# Side-chain recognition at the ThaH carrier domain

The target is the carrier domain of polyketide synthase ThaH from Burkholderia thailandensis: GLVGGLEGEVLALWRETLKVGDIGPTDGFFDAGGDSILAVALAARIEQRFGVTFSATTLFKYACVRDIAGYIASAE

The starting design is a 77-residue minibinder: SAKERRIARVRRKLREVVREALRKGLSPFEVKIRHLDVLAPVAREQLRTGPPPEEALTEDDYRALFREGFQEWLRQQ

In silico complex, binder last:
């Protein structure tokens, strides 16, 4: 479905941002090695890719790929 | 250089964050968010414009700017 496809796209941006390949859709960004600066980079990538409002604050609330995908789906 | 000018501009904005945070008595979390709110548009514009690597701010540059500003605020607590 739409959310499942968005999960794949968000996961790709995560891997680009964190430079790791072994992450699942429920792994927390900060638990997977993210930090505040990488959160800035991820947020910018998400905004550019999907055209939604997404800040570092958004990432603190929706910290995994599945939650981010749900947020994007609801904002579109 | 273009990179040095951009760093100087960001540094000035982050100094303003520190001044506001001290004036308003913001919490450490609020101060972090305000620093990130300065850095995020810079990262967004850089992604849009795609400058040459030697002109682009790196992750280390962003970390240094963030650390510098947050440490300045912390010293005055």
């Amino acid at each position: 479905g739409l959310v499942g496809g968005l999960e794949g796209e968000v996961l790709a941006l995560w891997r680009e941002t964190l430079k790791v390949g072994d992450i699942g859709p429920t792994d927390g960004f900060f638990d997977a090695g993210g930090d505040s600066i990488l959160a800035v980079a991820l947020a910018a990538r998400i905004e550019q890719r999907f055209g939604v409002t997404f800040s570092a604050t958004t990432l603190f609330k929706y910290a995994c790929v599945r939650d981010i995908a749900g947020y994007i789906a609801s904002a579109e | 250089s273009a990179k040095e000018r951009r760093i100087a501009r960001v540094r000035r904005k982050l100094r303003e964050v520190v001044r506001e945070a001290l004036r308003k008595g913001l919490s450490p979390f609020e101060v972090k968010i305000r620093h990130l709110d300065v850095l995020a548009p810079v990262a967004r514009e850089q992604l849009r414009t795609g400058p040459p690597p030697e002109e682009a701010l790196t992750e280390d540059d962003y970390r240094a700017l963030f650390r510098e500003g947050f440490q300045e605020w912390l010293r005055q607590q």

The site on the target is mostly helical. One stretch presents the nonpolar I37, L38, V40, A41, A43 and A44, with S36, R45, E47 and Q48 supplying polar groups. A56, T57 and F60 form a second helical patch, and D35, F54 and S55 lie in loops.

All structures and effects described here are computed rather than measured, with each outcome obtained by comparing the scores of predicted interfaces. Every variant is made from the template, the best design so far, and judged against it. The first template is the starting design, whose position on the target is uncertain.

## Binder helices 2 and 3

The first variant combines I33→V and R48→Y in helix 2 and is a poorer predicted binder. One side chain becomes shorter, and another trades its positive charge for an aromatic ring. Neither design docks reliably, so no particular contact can be blamed.

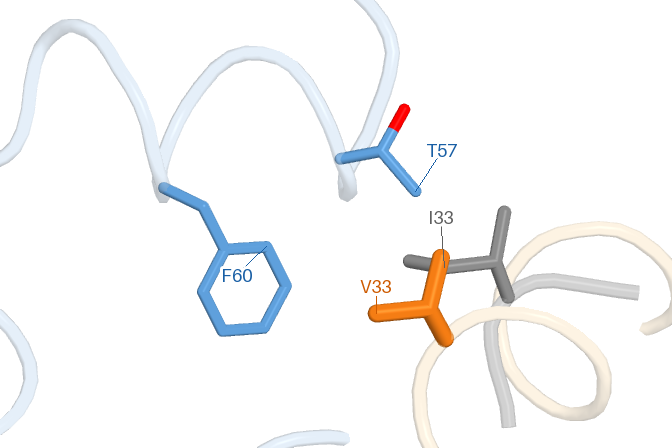
I33→V is shown with target T57 and F60, with the old side chain in gray, the new one in orange and the target's residues in blue. In every panel, a dashed line is a polar contact in that particular model; only those that persist from model to model count as bonds in the text.

With L39→M in helix 2 and R63→K in helix 3, predicted affinity decreases. Both substitutions are conservative, keeping a nonpolar chain and a positive charge respectively. The binder's placement remains unresolved and offers no explanation.

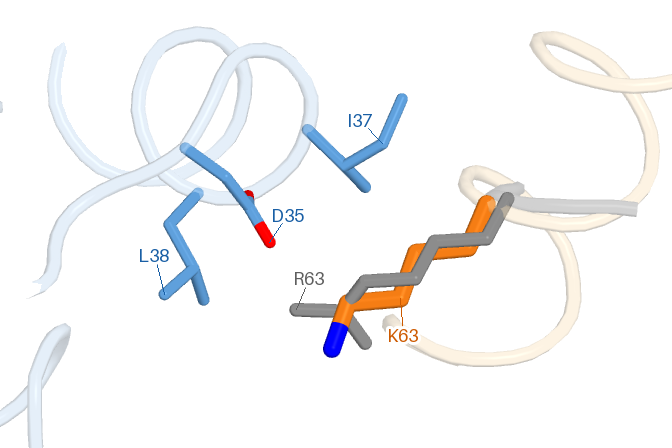
R63→K is shown with target D35, I37 and L38.

The pair L36→F and R44→M, both in helix 2, is predicted to destabilize the complex. It adds aromatic bulk and removes a charge, but without a dependable model of the interface, neither effect can be singled out.

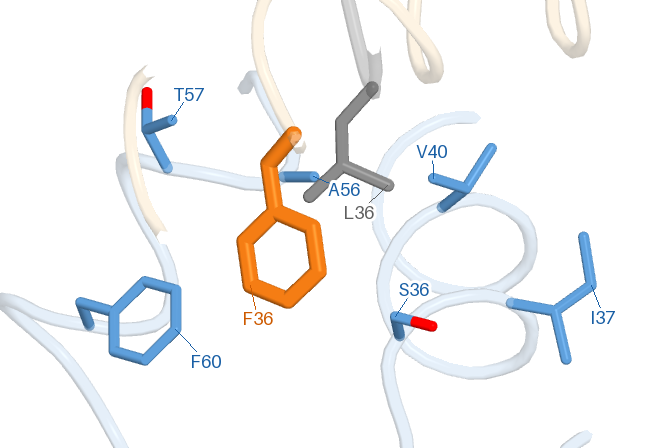
L36→F is shown with target S36, V40, A56 and F60.

R44→K alone is inferior by the score. Lysine keeps the charge while replacing the flat guanidinium group with a compact amine. As this compares two uncertain arrangements, it says little about what a docked binder needs here.

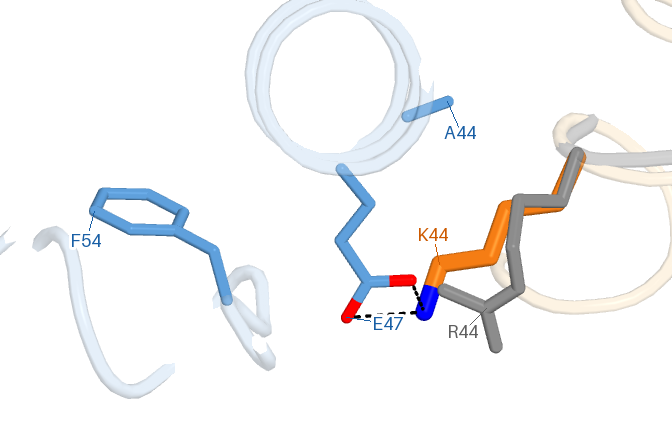
R44→K is shown with target A44, E47 and F54.

When A43→S accompanies R44→I, predicted binding is weaker. Serine and the β-branched isoleucine both favor helices less than the residues they replace. That may matter in helix 2, although there are no trustworthy contacts to consult.

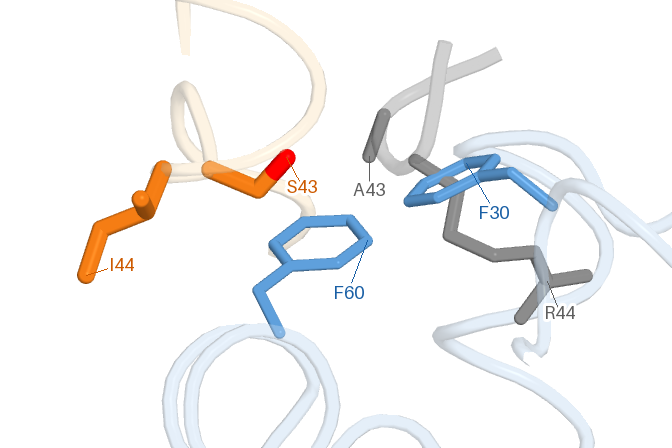
R44→I and A43→S are shown with target F30 and F60, with the old binder overlaid on the new pose.

In helix 3, R63→Y lowers predicted affinity. An uncharged ring replaces a flexible cation, and the binder still finds no well-defined position.

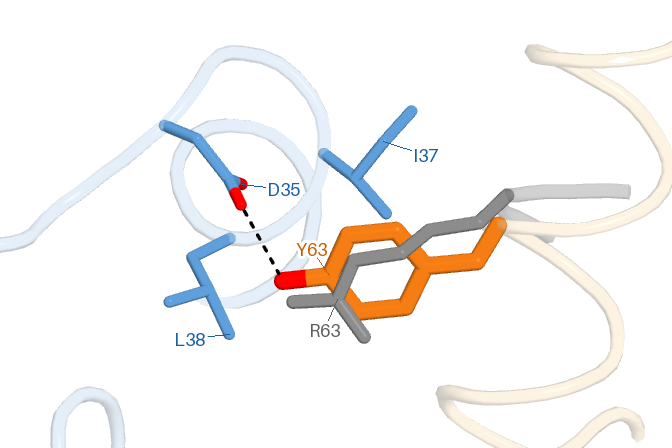
R63→Y is shown with target D35, I37 and L38.

Combining L47→T in helix 2 with R63→F also gives a poorer predicted binder. Lysine, tyrosine and phenylalanine at position 63 have now each appeared in an inferior variant, though only tyrosine was tested alone and none yields a credible interface.

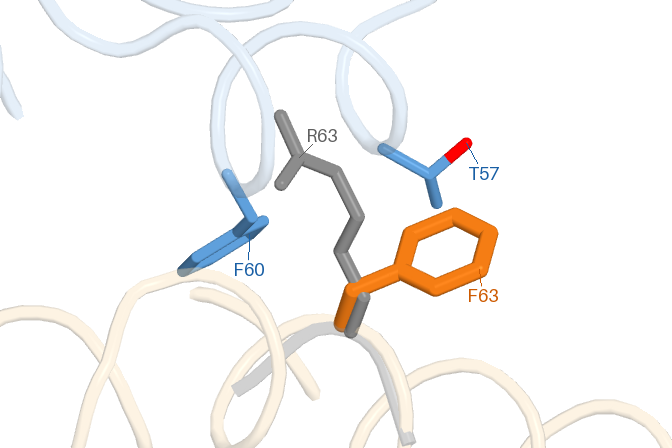
R63→F is shown with target T57 and F60, with the old binder overlaid on the new pose.

F29→I with L39→V is inferior by the score. Both put a smaller, β-branched residue into helix 2, which could cost nonpolar surface or helix stability. The docking is too doubtful to tell, and the starting design remains the template.

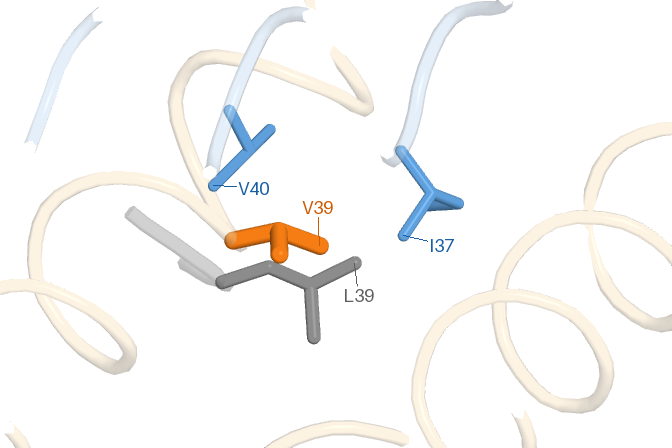
L39→V is shown with target I37 and V40.

I33→M in helix 2, together with Y62→L in helix 3, is predicted to stabilize the complex. The binder now takes up a defined position, with its M33 against target F60 and its L62 against target I37. Flexible methionine can mold itself to an aromatic ring, and leucine is a natural partner for isoleucine. These pairings plausibly anchor both helices, but their separate contributions are unknown. This variant becomes the template.

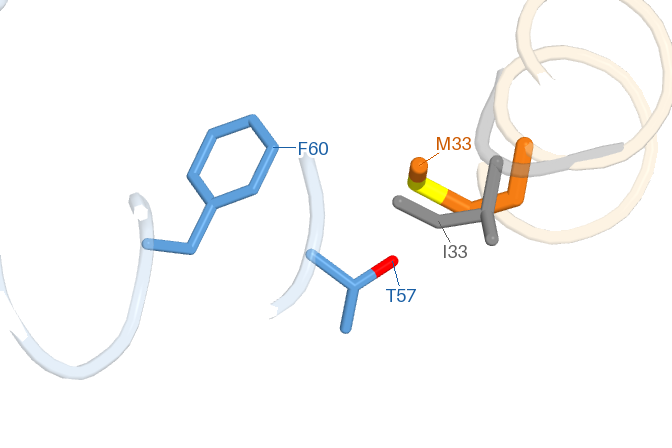
I33→M is shown with target T57 and F60.

## Around target A44 and E47

With L47→F in helix 2 and F66→R in helix 3, predicted affinity decreases sharply. In the template, binder L47 rests on target A44 and R45 and makes a backbone hydrogen bond with target Q48, while binder F66 touches target I37. The variant loses its defined placement. A ring may fit poorly at position 47, or a charge may be unwelcome beside the target's isoleucine, and either could account for the result.

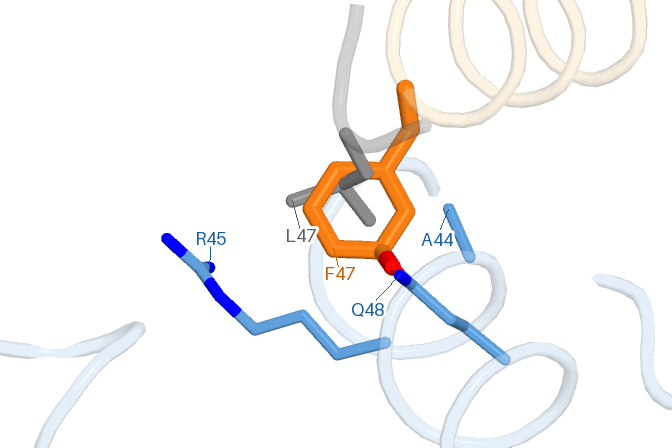
L47→F is shown with target A44, R45 and Q48.

R44→E makes predicted binding much weaker. The template's arginine forms a salt bridge with target E47, whereas the variant no longer docks convincingly. Charge reversal would replace an attraction with repulsion between carboxylates, and because this is the only substitution, the large loss can be assigned to binder position 44.

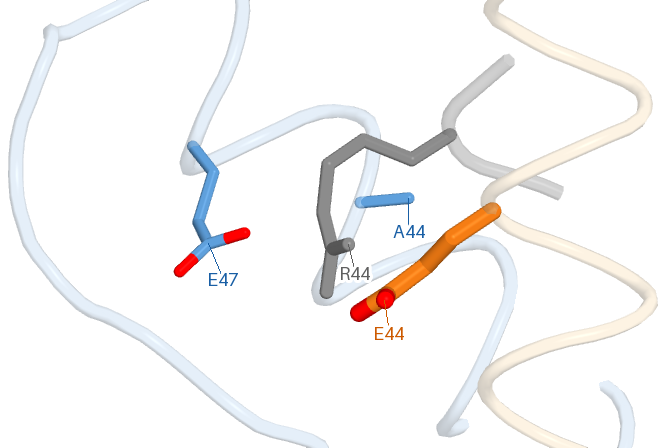
R44→E is shown with target A44 and E47.

A40→Y in helix 2, paired with L62→P, is predicted to destabilize the complex severely. Beforehand, binder A40 only grazes target V40, and binder L62 lies against target I37. Afterward, no reliable interface remains. Proline lacks the amide hydrogen needed within a helix and may distort helix 3, while tyrosine may be too bulky for its site. The pair does not establish how tyrosine would fare alone.

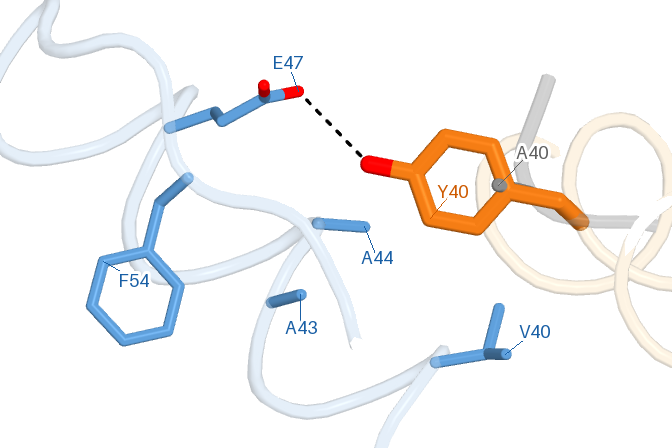
A40→Y is shown with target V40, A43, A44, E47 and F54.

The single substitution A40→Q gives a far better predicted binder. Where alanine scarcely reached target V40, glutamine packs against target V40 and S55 and forms hydrogen bonds with target E47 and the backbone of F54 and A56. Binder M33 also gains contact with target T57.

The likely explanation is that alanine left both space and polar groups unused. Glutamine's methylene groups can cover nonpolar surface while its amide, both a donor and an acceptor, reaches the target's main chain. Q40 is carried forward.

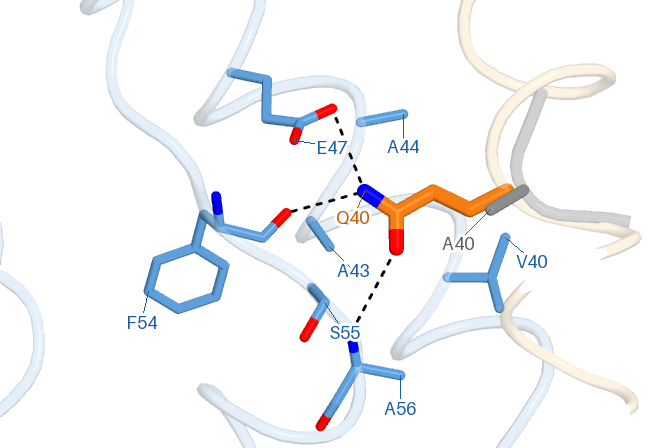
A40→Q is shown with target V40, E47, F54, S55 and A56.

On this template, R44→K increases predicted affinity. Lysine preserves arginine's salt bridge to target E47 and adds packing against target A44 and E47. Elsewhere, binder Q40 settles against target A43 and A44, and binder K32 gains a hydrogen bond to target S36.

The slimmer cation may allow a closer fit. The same substitution was unfavorable in the starting design, so its benefit appears to depend on an interface that already holds it near its partner. K44 joins the template.

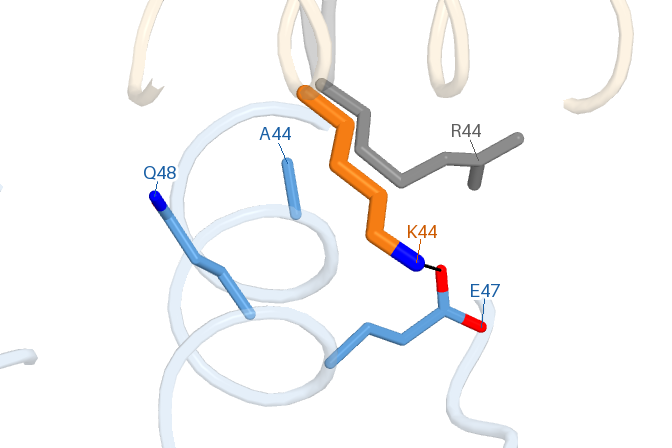
R44→K is shown with target A44, E47 and Q48.

## Along the target helix from S36 to Q48

A43→V in helix 2 and E59→Y in helix 3 together are superior by the score. Binder A43 made only glancing contact with target V40 and A44, but valine packs against both and against A41. Binder E59 touched target I37, and tyrosine extends that contact to L38 and A41 while hydrogen bonding to target R45. Binder L47 loses its contact with target Q48.

Target alanines leave shallow spaces that valine can fill, and tyrosine suits a nonpolar patch with a polar border. Both substitutions plausibly help, although neither is tested alone. Both are retained.

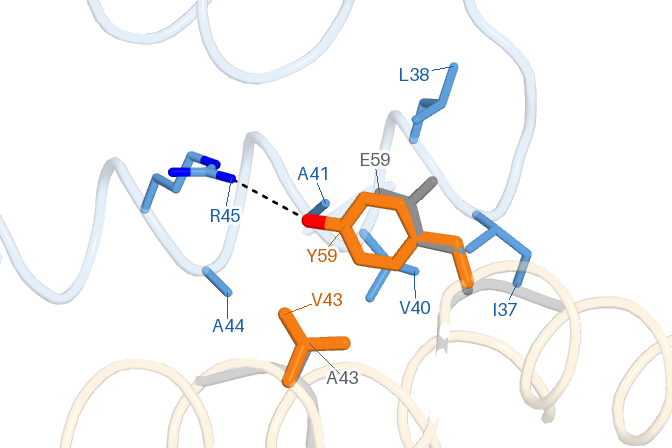
E59→Y and A43→V are shown with target I37, L38, V40, A41, A44 and R45.

L36→F in helix 2 yields a poorer predicted binder. Phenylalanine touches the same target residues as leucine, namely S36, V40 and A56, while binder V43 loses contact with target V40. The larger ring therefore gains no new partner and may push the neighboring surfaces apart. The template keeps leucine.

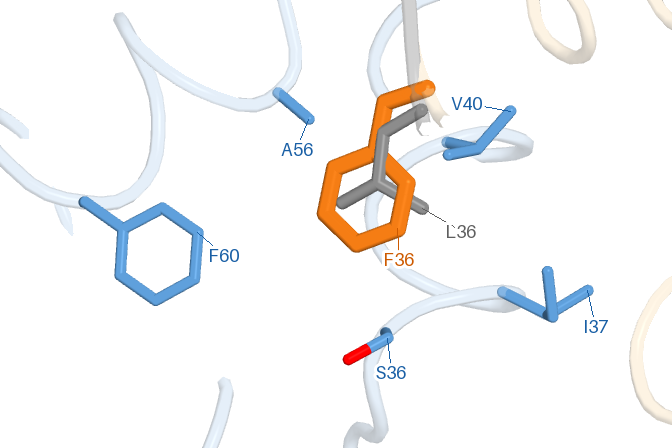
L36→F is shown with target S36, V40 and A56.

With L47→T, predicted binding is weaker. Leucine's packing against target A44 and R45 gives way to a hydrogen bond from threonine to target Q48. Binder F66 gains contact with target S36, but binder Y59 loses its hydrogen bond to target R45. The new bond, which must compete with water, apparently does not repay the lost interactions. L47 stays.

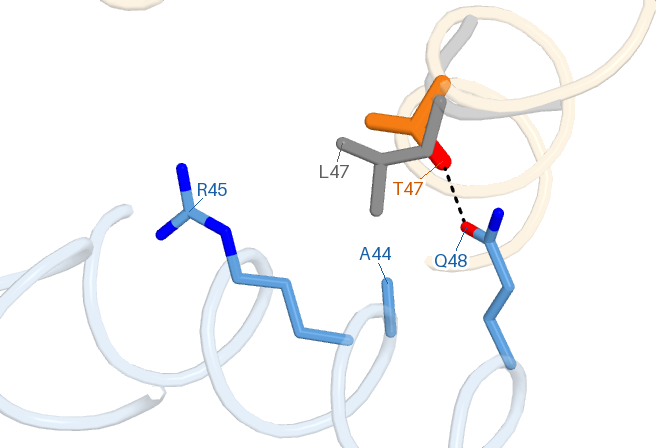
L47→T is shown with target A44, R45 and Q48.

## The complete interface

The best design overall carries I33→M, A40→Q, A43→V, R44→K, E59→Y and Y62→L. It is a far better predicted binder than the starting design, and its interface is modelled with confidence.

Its sequence is: SAKERRIARVRRKLREVVREALRKGLSPFEVKMRHLDVLQPVVKEQLRTGPPPEEALTYDDLRALFREGFQEWLRQQ

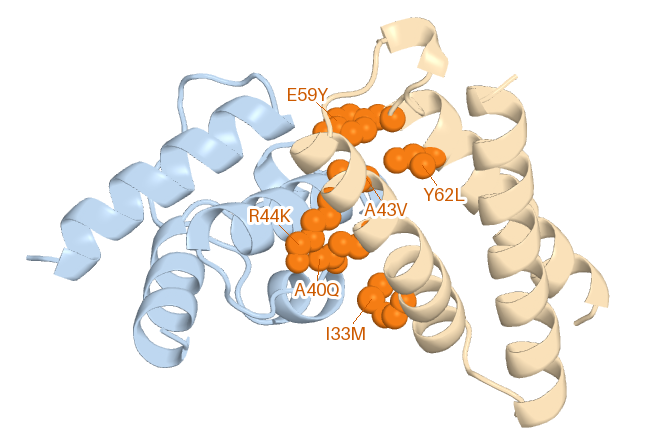
The whole final complex is shown with the target in pale blue, the binder in pale orange and the side chains that differ from the start as orange spheres.

## What the target asks of a binder

The predictions favor a mostly nonpolar face on binder helix 2, fitted to the target's relief. F29 and M33 cover target F60, with methionine also reaching T57. Leucine suits position 36, against target S36, V40 and A56, and position 47, against target A44 and R45. Between them, V43 occupies the shallow surface of target V40, A41 and A44.

Within that face, position 40 favors a side chain that can both pack and hydrogen bond. Glutamine gives the clearest gain from a single substitution, and in the final model it bonds to target E47 and the backbone of F54. Position 44 favors a positive charge opposite the same glutamate, preferably lysine once the surrounding interface is in place.

Helix 3 covers target I37 with Y59, L62 and R63. The tyrosine also spreads over target L38 and A41 and bonds to R45, while the arginine forms a salt bridge with target D35. Support for M33, V43, Y59 and L62 comes from paired substitutions, so their individual importance is less certain.

The predictions argue against a negative charge at binder position 44, aromatic bulk at 36 and a short polar residue at 47. Proline at 62 and arginine at 66 are also suspect, although each was tested only alongside another substitution.